Scientist: A phenylalanine on a loop stands out in this site, amid acidic side chains. The target is the bacterial protein HicB, annotated as a pilus assembly protein, and the binder is an antibody Fv.

The target reads: MKPEDRYHRFVRWSDEDQCYIGYCPDLYFGGTCHGEQEEATYAELCSIVRDEIAHRLAKGEVLPKPAVRATRDLDFAAA

The starting design reads: VH: QVQLQQSDAELVKPGASVKISCKASGYNVQYFEIHWVKQKPEQGLEWIGYIIIKDGITKYNEKFKGKATLTADKSSSTAYMQLNSLTSEDSAVYFCKMEATEYWGQGTTLTVSS VL: DIVMTQSQKFMSTSLGNRVSVTCKASQNVDNNLAWFQQKPGQSPKTLIYSASNRVSGVPDRFTGSGSGTDFTLTINNVQSEDLAEYFCQQHRRSPRTFGGGTKLEIK

Computed backbone of the complex, before any changes:
Amino acid sequence: MKPEDRYHRFVRWSDEDQCYIGYCPDLYFGGTCHGEQEEATYAELCSIVRDEIAHRLAKGEVLPKPAVRATRDLDFAAA
Amino acid sequence: QVQLQQSDAELVKPGASVKISCKASGYNVQYFEIHWVKQKPEQGLEWIGYIIIKDGITKYNEKFKGKATLTADKSSSTAYMQLNSLTSEDSAVYFCKMEATEYWGQGTTLTVSS
Amino acid sequence: DIVMTQSQKFMSTSLGNRVSVTCKASQNVDNNLAWFQQKPGQSPKTLIYSASNRVSGVPDRFTGSGSGTDFTLTINNVQSEDLAEYFCQQHRRSPRTFGGGTKLEIK
């Protein structure tokens, strides 16, 4: 298991910016990369996260405890 | 660790221009939106716009188009805001803020006085 | 533009009390709301993002609640260091807009 596999990552459409934005909440509190294509934005997000983790580990930093998980609508879960 | 270091306070005359800098130190900072915010004494905060250092993409609050120009230098990881045709209404503290990390610069006080 | 309204400009309280700072949006902003703290002479500091999520390092006595148009920042067990101005901001639609602020005084 790679270190980055522990961190939930996702891409969401932004009405504010009219583009897709990549997120990794355990490492970044806001949006990171932008893109017009969802899949390409996700690939860039994954590259950002891998590079960030590698950089922190090379500096001897302790990685944050992964705490963010995907949320499910309870109505969908009941169905 | 991300930090935002802004340039020093400015005292300028009406009609002049000023360029305020915001140096981003840290990894991956070229990908993130750097937002600019104006705060006048006893008034609220106003969003000016943002720039992304990597590609120079900008977005402006329409209220500030023509007043503010956002640029960036990739090699120094520095965002700039130029304010033109200064008046006393431009006297404020200006902040930069990194979207991805919620870090704020220390602020740059601009005083426009004769 | 989405107008953000903080109806109480000033609040005064005593150490240990609970206070609630309110923020109302002129139209739906979902959970795209942040709370900032600004102490005298300092830069703003983000306390809460996405309406209810505490930024790492912010004491758990700060809680955010609400969605849509009505939002509340609650400060439990108020401490002397909580002397500050508190702002809400929406980022659902451009331009981003801030509430007018609420100054908290501590007796």

How should I read the comparisons?

Colleague: All structures and binding outcomes here are computed, with nothing measured experimentally. HC and LC mark the binder's heavy and light chains, each numbered sequentially. Every mutant is built on and compared with the incumbent, the best design so far.

Scientist: Is HC Y31F with LC Y49T predicted to improve on the start?

Colleague: Yes, it is a predicted improvement, and becomes the incumbent. In CDR-H1, HC F31 rests against target E44 and I48 as the tyrosine does. In the framework, LC Y49 lies against target F29, which threonine only grazes. Dropping a hydroxyl may suit the nonpolar target I48, but neither mutation can be credited alone.

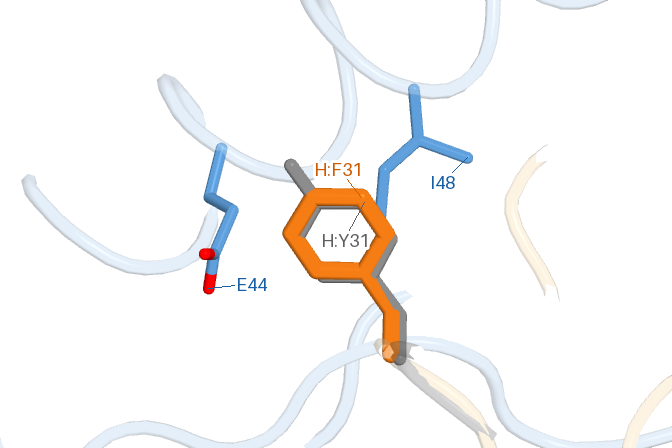
HC Y31F is shown with target E44 and I48, the old side chain gray, the new one orange and target residues blue. Throughout, dashed lines are the polar contacts of just the one model drawn; the text goes by what most predictions agree on, which may be fewer bonds.

Scientist: What's the binding verdict on LC S94R?

Colleague: Favorable: stronger predicted binding, so it is carried forward. This CDR-L3 serine hardly reaches target E16, whereas arginine lies against it and hydrogen bonds to its backbone. HC K59 loses its own bond to that backbone. A long, positive side chain plausibly suits this acidic loop.

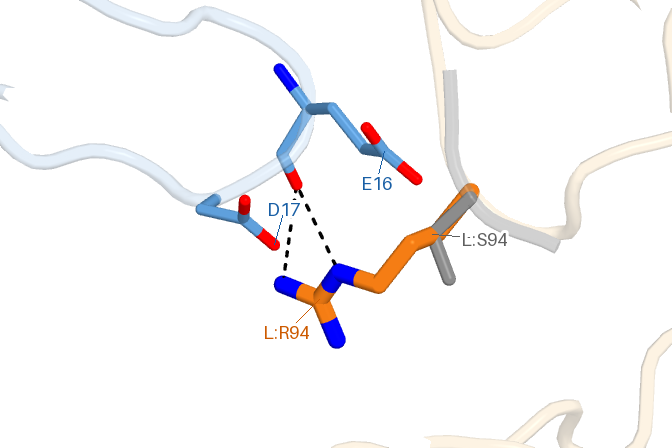
LC S94R is shown with target E16 and D17.

Scientist: Following HC Y27N and HC F31D, how does the binder compare with the incumbent?

Colleague: It is predicted to bind worse. In CDR-H1, HC N27 keeps target H55 and trades packing against target D51 for a hydrogen bond to target E52. HC D31 still meets target I48 but brings negative charge beside target E44. HC E33 and HC Y50 lose target H34, while HC I57 picks it up. Repulsion may contribute, though the mutations aren't separated.

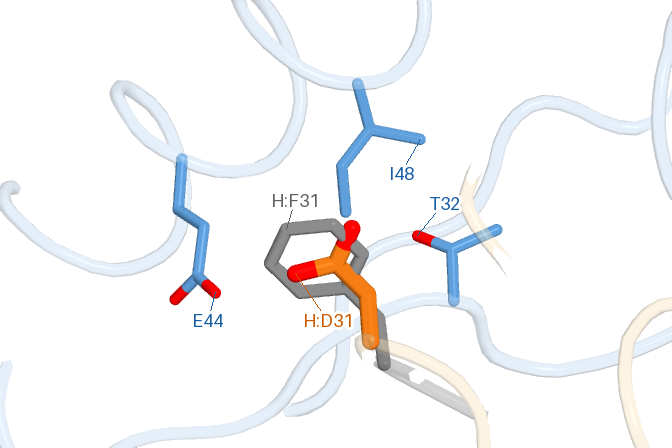
HC F31D is shown with target T32, E44 and I48.

Scientist: Does HC N28L compromise binding?

Colleague: Yes, severely, by prediction. This CDR-H1 asparagine hydrogen bonds to target Y28, E52 and the backbone of I48. Leucine leans on target I48 and E52, but its side chain cannot make those bonds. Other contacts shift too, yet the likeliest reading is that nonpolar contact cannot replace this polar anchor.

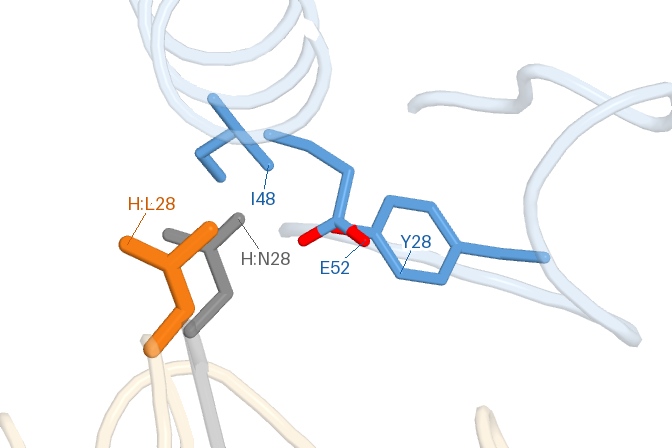
HC N28L is shown with target Y28, I48 and E52.

Scientist: Is HC E99F an upgrade over the incumbent?

Colleague: No, it's a predicted downgrade. The CDR-H3 glutamate only skims target G30 and G31, and phenylalanine presses against both. The added contact doesn't explain the loss; perhaps the ring is too bulky beside this glycine loop.

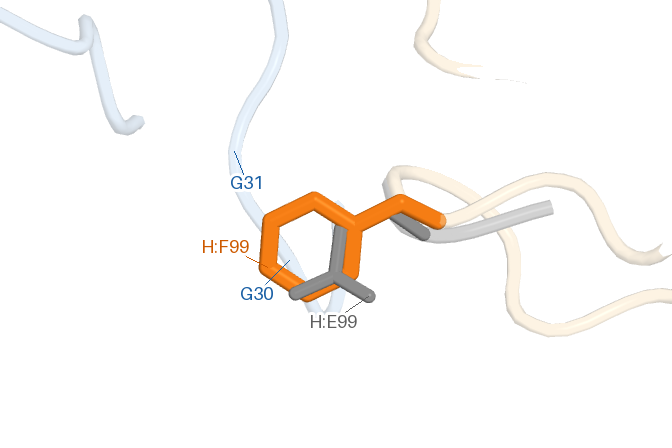
HC E99F is shown with target G30 and G31.

Scientist: Would you tell me whether HC I52N with LC S56M is predicted to be an improvement?

Colleague: No, it is modelled as a long step backward. HC N52 in CDR-H2 still touches target H34, but LC M56 in CDR-L2 loses serine's contact with target F29. HC E33 lets go of target H34, which bonds to HC D55 instead, and HC N28 stops packing against target I48. A new salt bridge from LC R94 to target E16 apparently cannot compensate. Either mutation could be responsible.

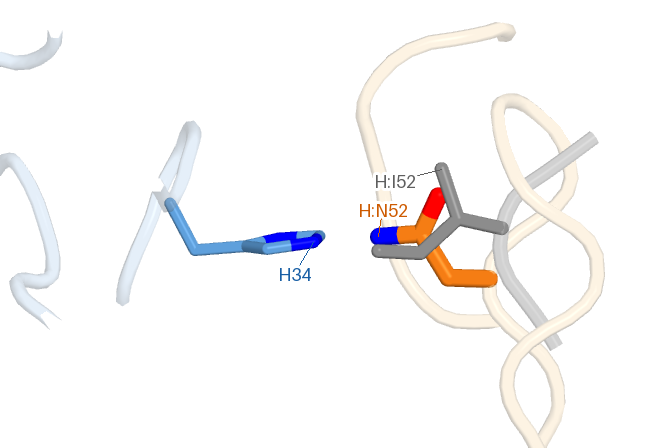
HC I52N is shown with target H34.

Scientist: What's the verdict on HC Y50D with LC R93E?

Colleague: Unfavorable: weaker predicted binding. HC Y50 in CDR-H2 hydrogen bonds to target D17 and lies against target D17 and H34, while aspartate makes no lasting contact. LC position 93 in CDR-L3 only brushes target E16 either way, and LC R94 swaps its bond to that residue's backbone for a salt bridge. Both mutations add negative charge near an acidic loop, a plausible shared cost.

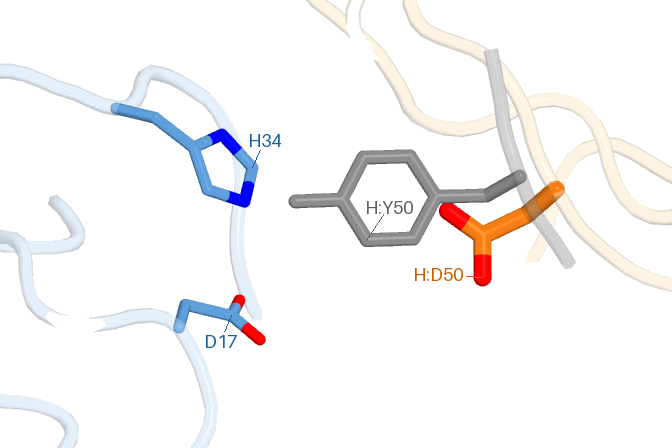
HC Y50D is shown with target D17 and H34.

Scientist: After LC R96H, how does the binder compare?

Colleague: It is expected to bind worse than the incumbent. Both side chains lie against target E16 from CDR-L3, but arginine's salt bridge becomes a hydrogen bond. Histidine is shorter and mostly neutral, which suggests that a full positive charge matters here.

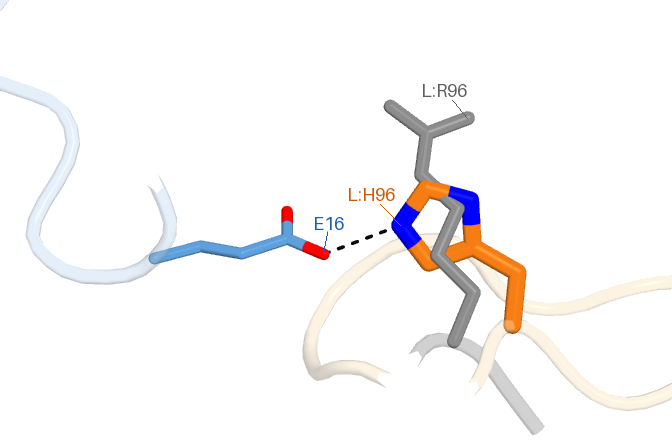
LC R96H is shown with target E16.

Scientist: Does LC S56G compromise binding?

Colleague: No, it is predicted to match the incumbent, which stays. Serine sits against target F29 and glycine scarcely reaches it, so this contact seems dispensable. That casts suspicion on HC I52N in the earlier pair, although methionine could carry its own cost.

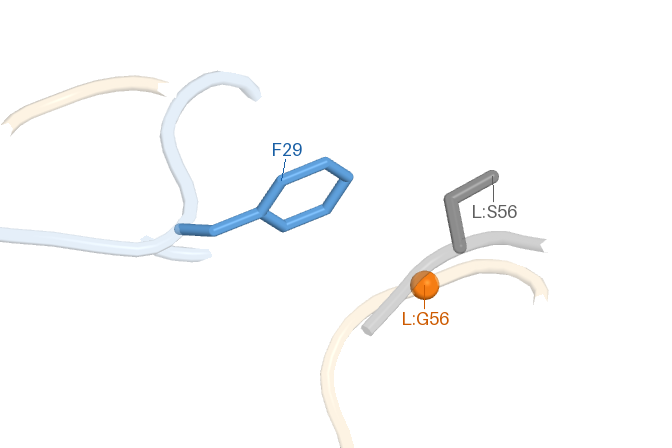
LC S56G is shown with target F29.

Scientist: Is HC Y50R an upgrade?

Colleague: Yes, it's a predicted upgrade, and the new incumbent. Tyrosine's hydrogen bond to target D17 and its packing against target D17 and H34 give way to a salt bridge with that aspartate. LC R94 also gains a salt bridge to target E16. Complementary charge seems worth more here than the ring, consistent with the poorer mutant carrying aspartate at this position.

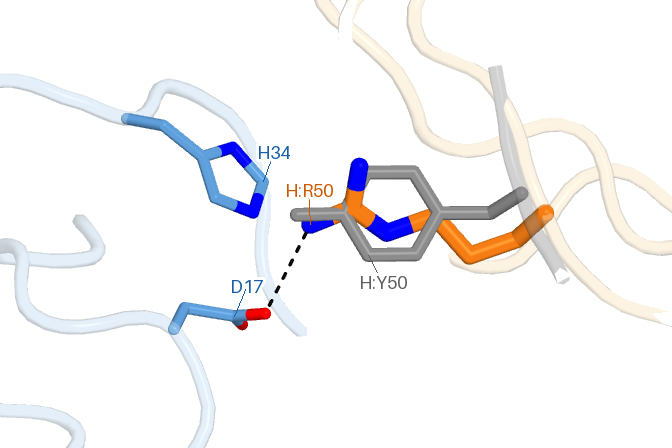
HC Y50R is shown with target D17 and H34.

Scientist: Is HC E33H with LC T49A predicted to improve on that incumbent?

Colleague: No, the prediction is a large step backward. HC E33 in CDR-H1 touches and hydrogen bonds to target H34, despite lying near the like-charged target D17. Histidine only grazes target D17, I21 and H34. LC A49 settles against target F29, among other gains, but HC A100 and HC T101 lose target Y28, and HC F32 loses target I48. The glutamate's bond may outweigh its repulsion, though the pairing leaves that uncertain.

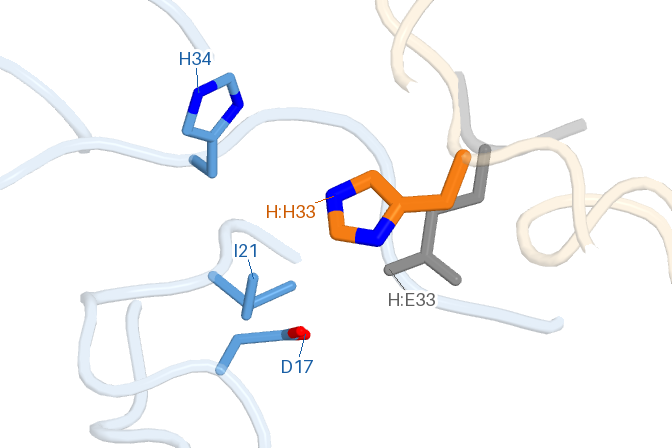
HC E33H is shown with target D17, I21 and H34.

Scientist: What's the binding verdict on HC A100G?

Colleague: Indifferent: no real predicted change, so alanine stays. Glycine loses the packing against target Y28 but keeps the backbone-to-backbone hydrogen bond with target F29, and LC T49 gains contact with that phenylalanine. This CDR-H3 position seems to work more through its backbone than its methyl group.

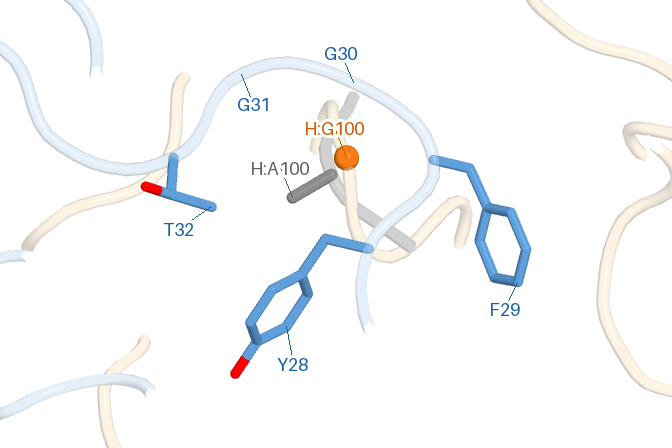
HC A100G is shown with target Y28 through T32.

Scientist: Following HC K59R, how does the binder compare?

Colleague: It is predicted to bind comparably, and lysine remains. The CDR-H2 lysine hardly meets target E16 and D17, while arginine makes a salt bridge to target D17 and bonds to its backbone. These contacts don't explain the tie, though HC R50 may already satisfy that charge.

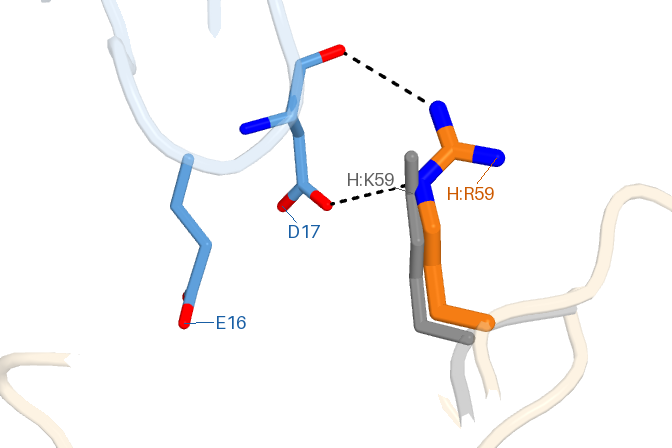
HC K59R is shown with target E16 and D17.

Scientist: Do HC F31Y and HC A100H together compromise binding?

Colleague: Yes, heavily in the prediction, and no reliable bound arrangement emerges. In the incumbent, HC F31 covers target C33, E44 and I48, and HC A100 sits against target Y28 while bonding to target F29. The starting design accommodates HC Y31, so crowding by histidine is my suspicion, without new contacts to confirm it.

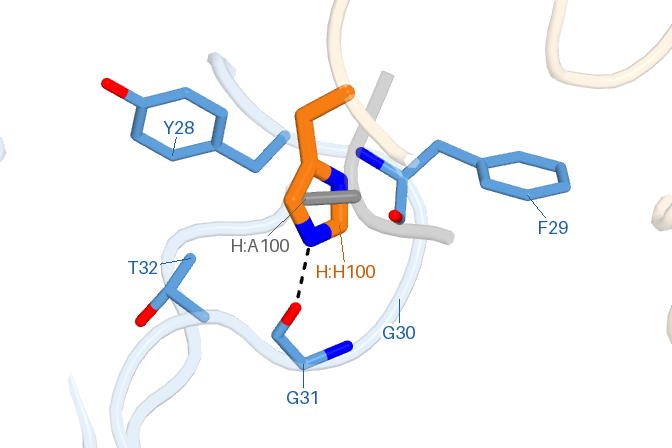
HC A100H is shown with target Y28 through T32.

Scientist: Is LC H91T an upgrade?

Colleague: No, it's a predicted sideways move and isn't kept. Neither histidine nor threonine at this CDR-L3 position touches the target consistently, which probably explains the indifference.

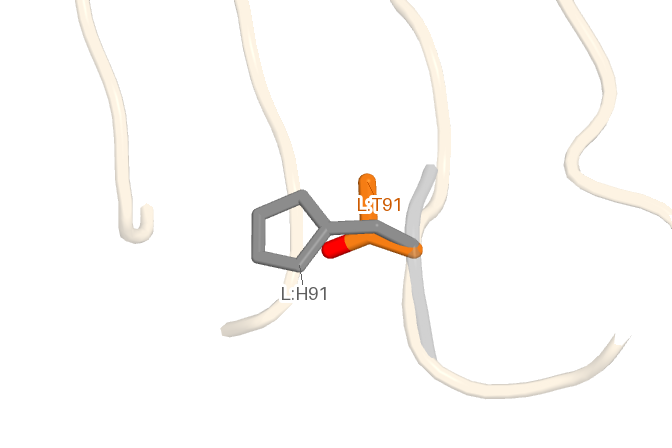
LC H91T is shown, with no target residue near enough to draw.

Scientist: Would HC T101P be predicted to improve on the incumbent?

Colleague: No, it is computed to be far worse. The CDR-H3 threonine rests on target Y28, whereas the proline mutant cannot be placed on the target with confidence. Proline restricts the backbone and lacks an amide hydrogen, so it may distort the loop that holds HC A100 against target F29.

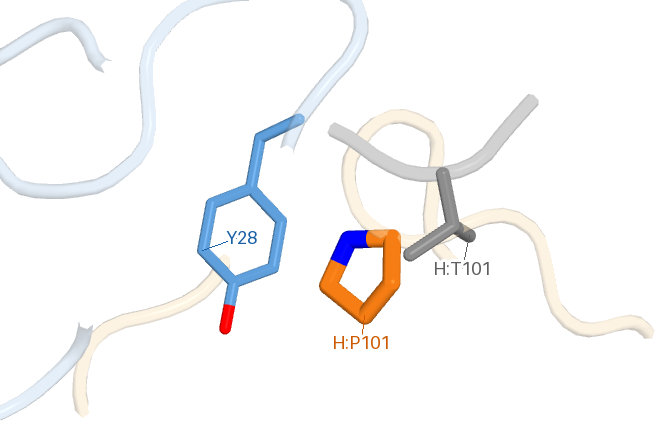
HC T101P is shown with target Y28.

Scientist: And the verdict on HC T101N?

Colleague: Indifferent: predicted binding hardly changes, and threonine stays. Asparagine gives up target Y28 and only brushes target F29. Threonine's packing therefore looks expendable, which supports a backbone explanation for proline's effect.

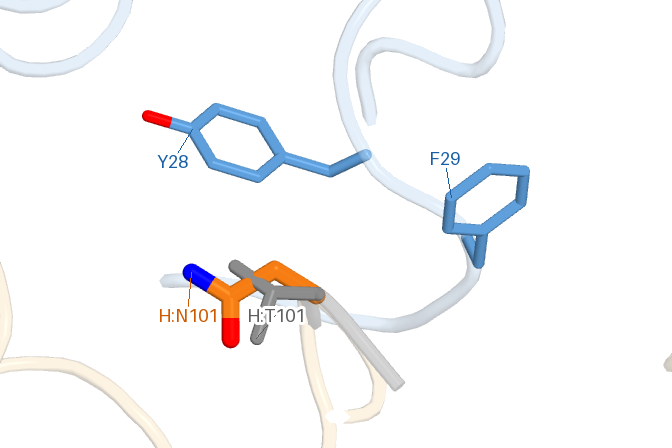
HC T101N is shown with target Y28 and F29.

Scientist: With HC F31L, how does the binder compare with the incumbent?

Colleague: It is modelled as binding worse. Leucine keeps target E44 and I48 but loses phenylalanine's contact with target C33. Being nonpolar seems insufficient; the ring's reach may let it span from the helix to the strand.

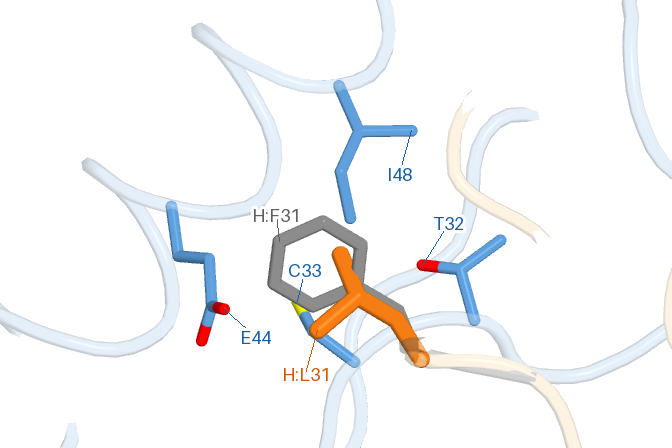
HC F31L is shown with target T32, C33, E44 and I48.

Scientist: Which design comes out best overall?

Colleague: The one carrying HC Y31F, HC Y50R, LC Y49T and LC S94R. It is predicted to bind far better than the start, with a confidently modelled interface.

Its sequence is: VH: QVQLQQSDAELVKPGASVKISCKASGYNVQFFEIHWVKQKPEQGLEWIGRIIIKDGITKYNEKFKGKATLTADKSSSTAYMQLNSLTSEDSAVYFCKMEATEYWGQGTTLTVSS VL: DIVMTQSQKFMSTSLGNRVSVTCKASQNVDNNLAWFQQKPGQSPKTLITSASNRVSGVPDRFTGSGSGTDFTLTINNVQSEDLAEYFCQQHRRRPRTFGGGTKLEIK

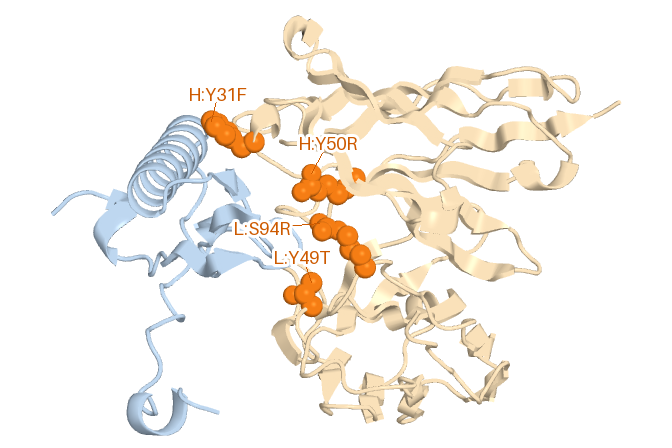
The final complex is shown with the target pale blue, the binder pale orange and side chains that differ from the start as orange spheres.

Scientist: So what does this target want from a binder?

Colleague: The predictions favor positive charge facing target E16 and D17, with arginine at HC 50, LC 94 and LC 96, although another at HC 59 adds nothing evident. Around target I48, they favor phenylalanine at HC 31 and a hydrogen-bonding asparagine at HC 28. Beside target H34, they support keeping HC E33 and HC I52, though only through paired mutations. At target Y28 and F29, they favor a small residue at HC 100 with its backbone bond intact, while LC 56 tolerates glycine and HC 101 asparagine.

They argue against leucine at HC 28 or HC 31, a bulky ring at HC 99 and proline at HC 101. Less certainly, they also disfavor bulk at HC 100 and new acidic side chains facing target E16, D17 or E44.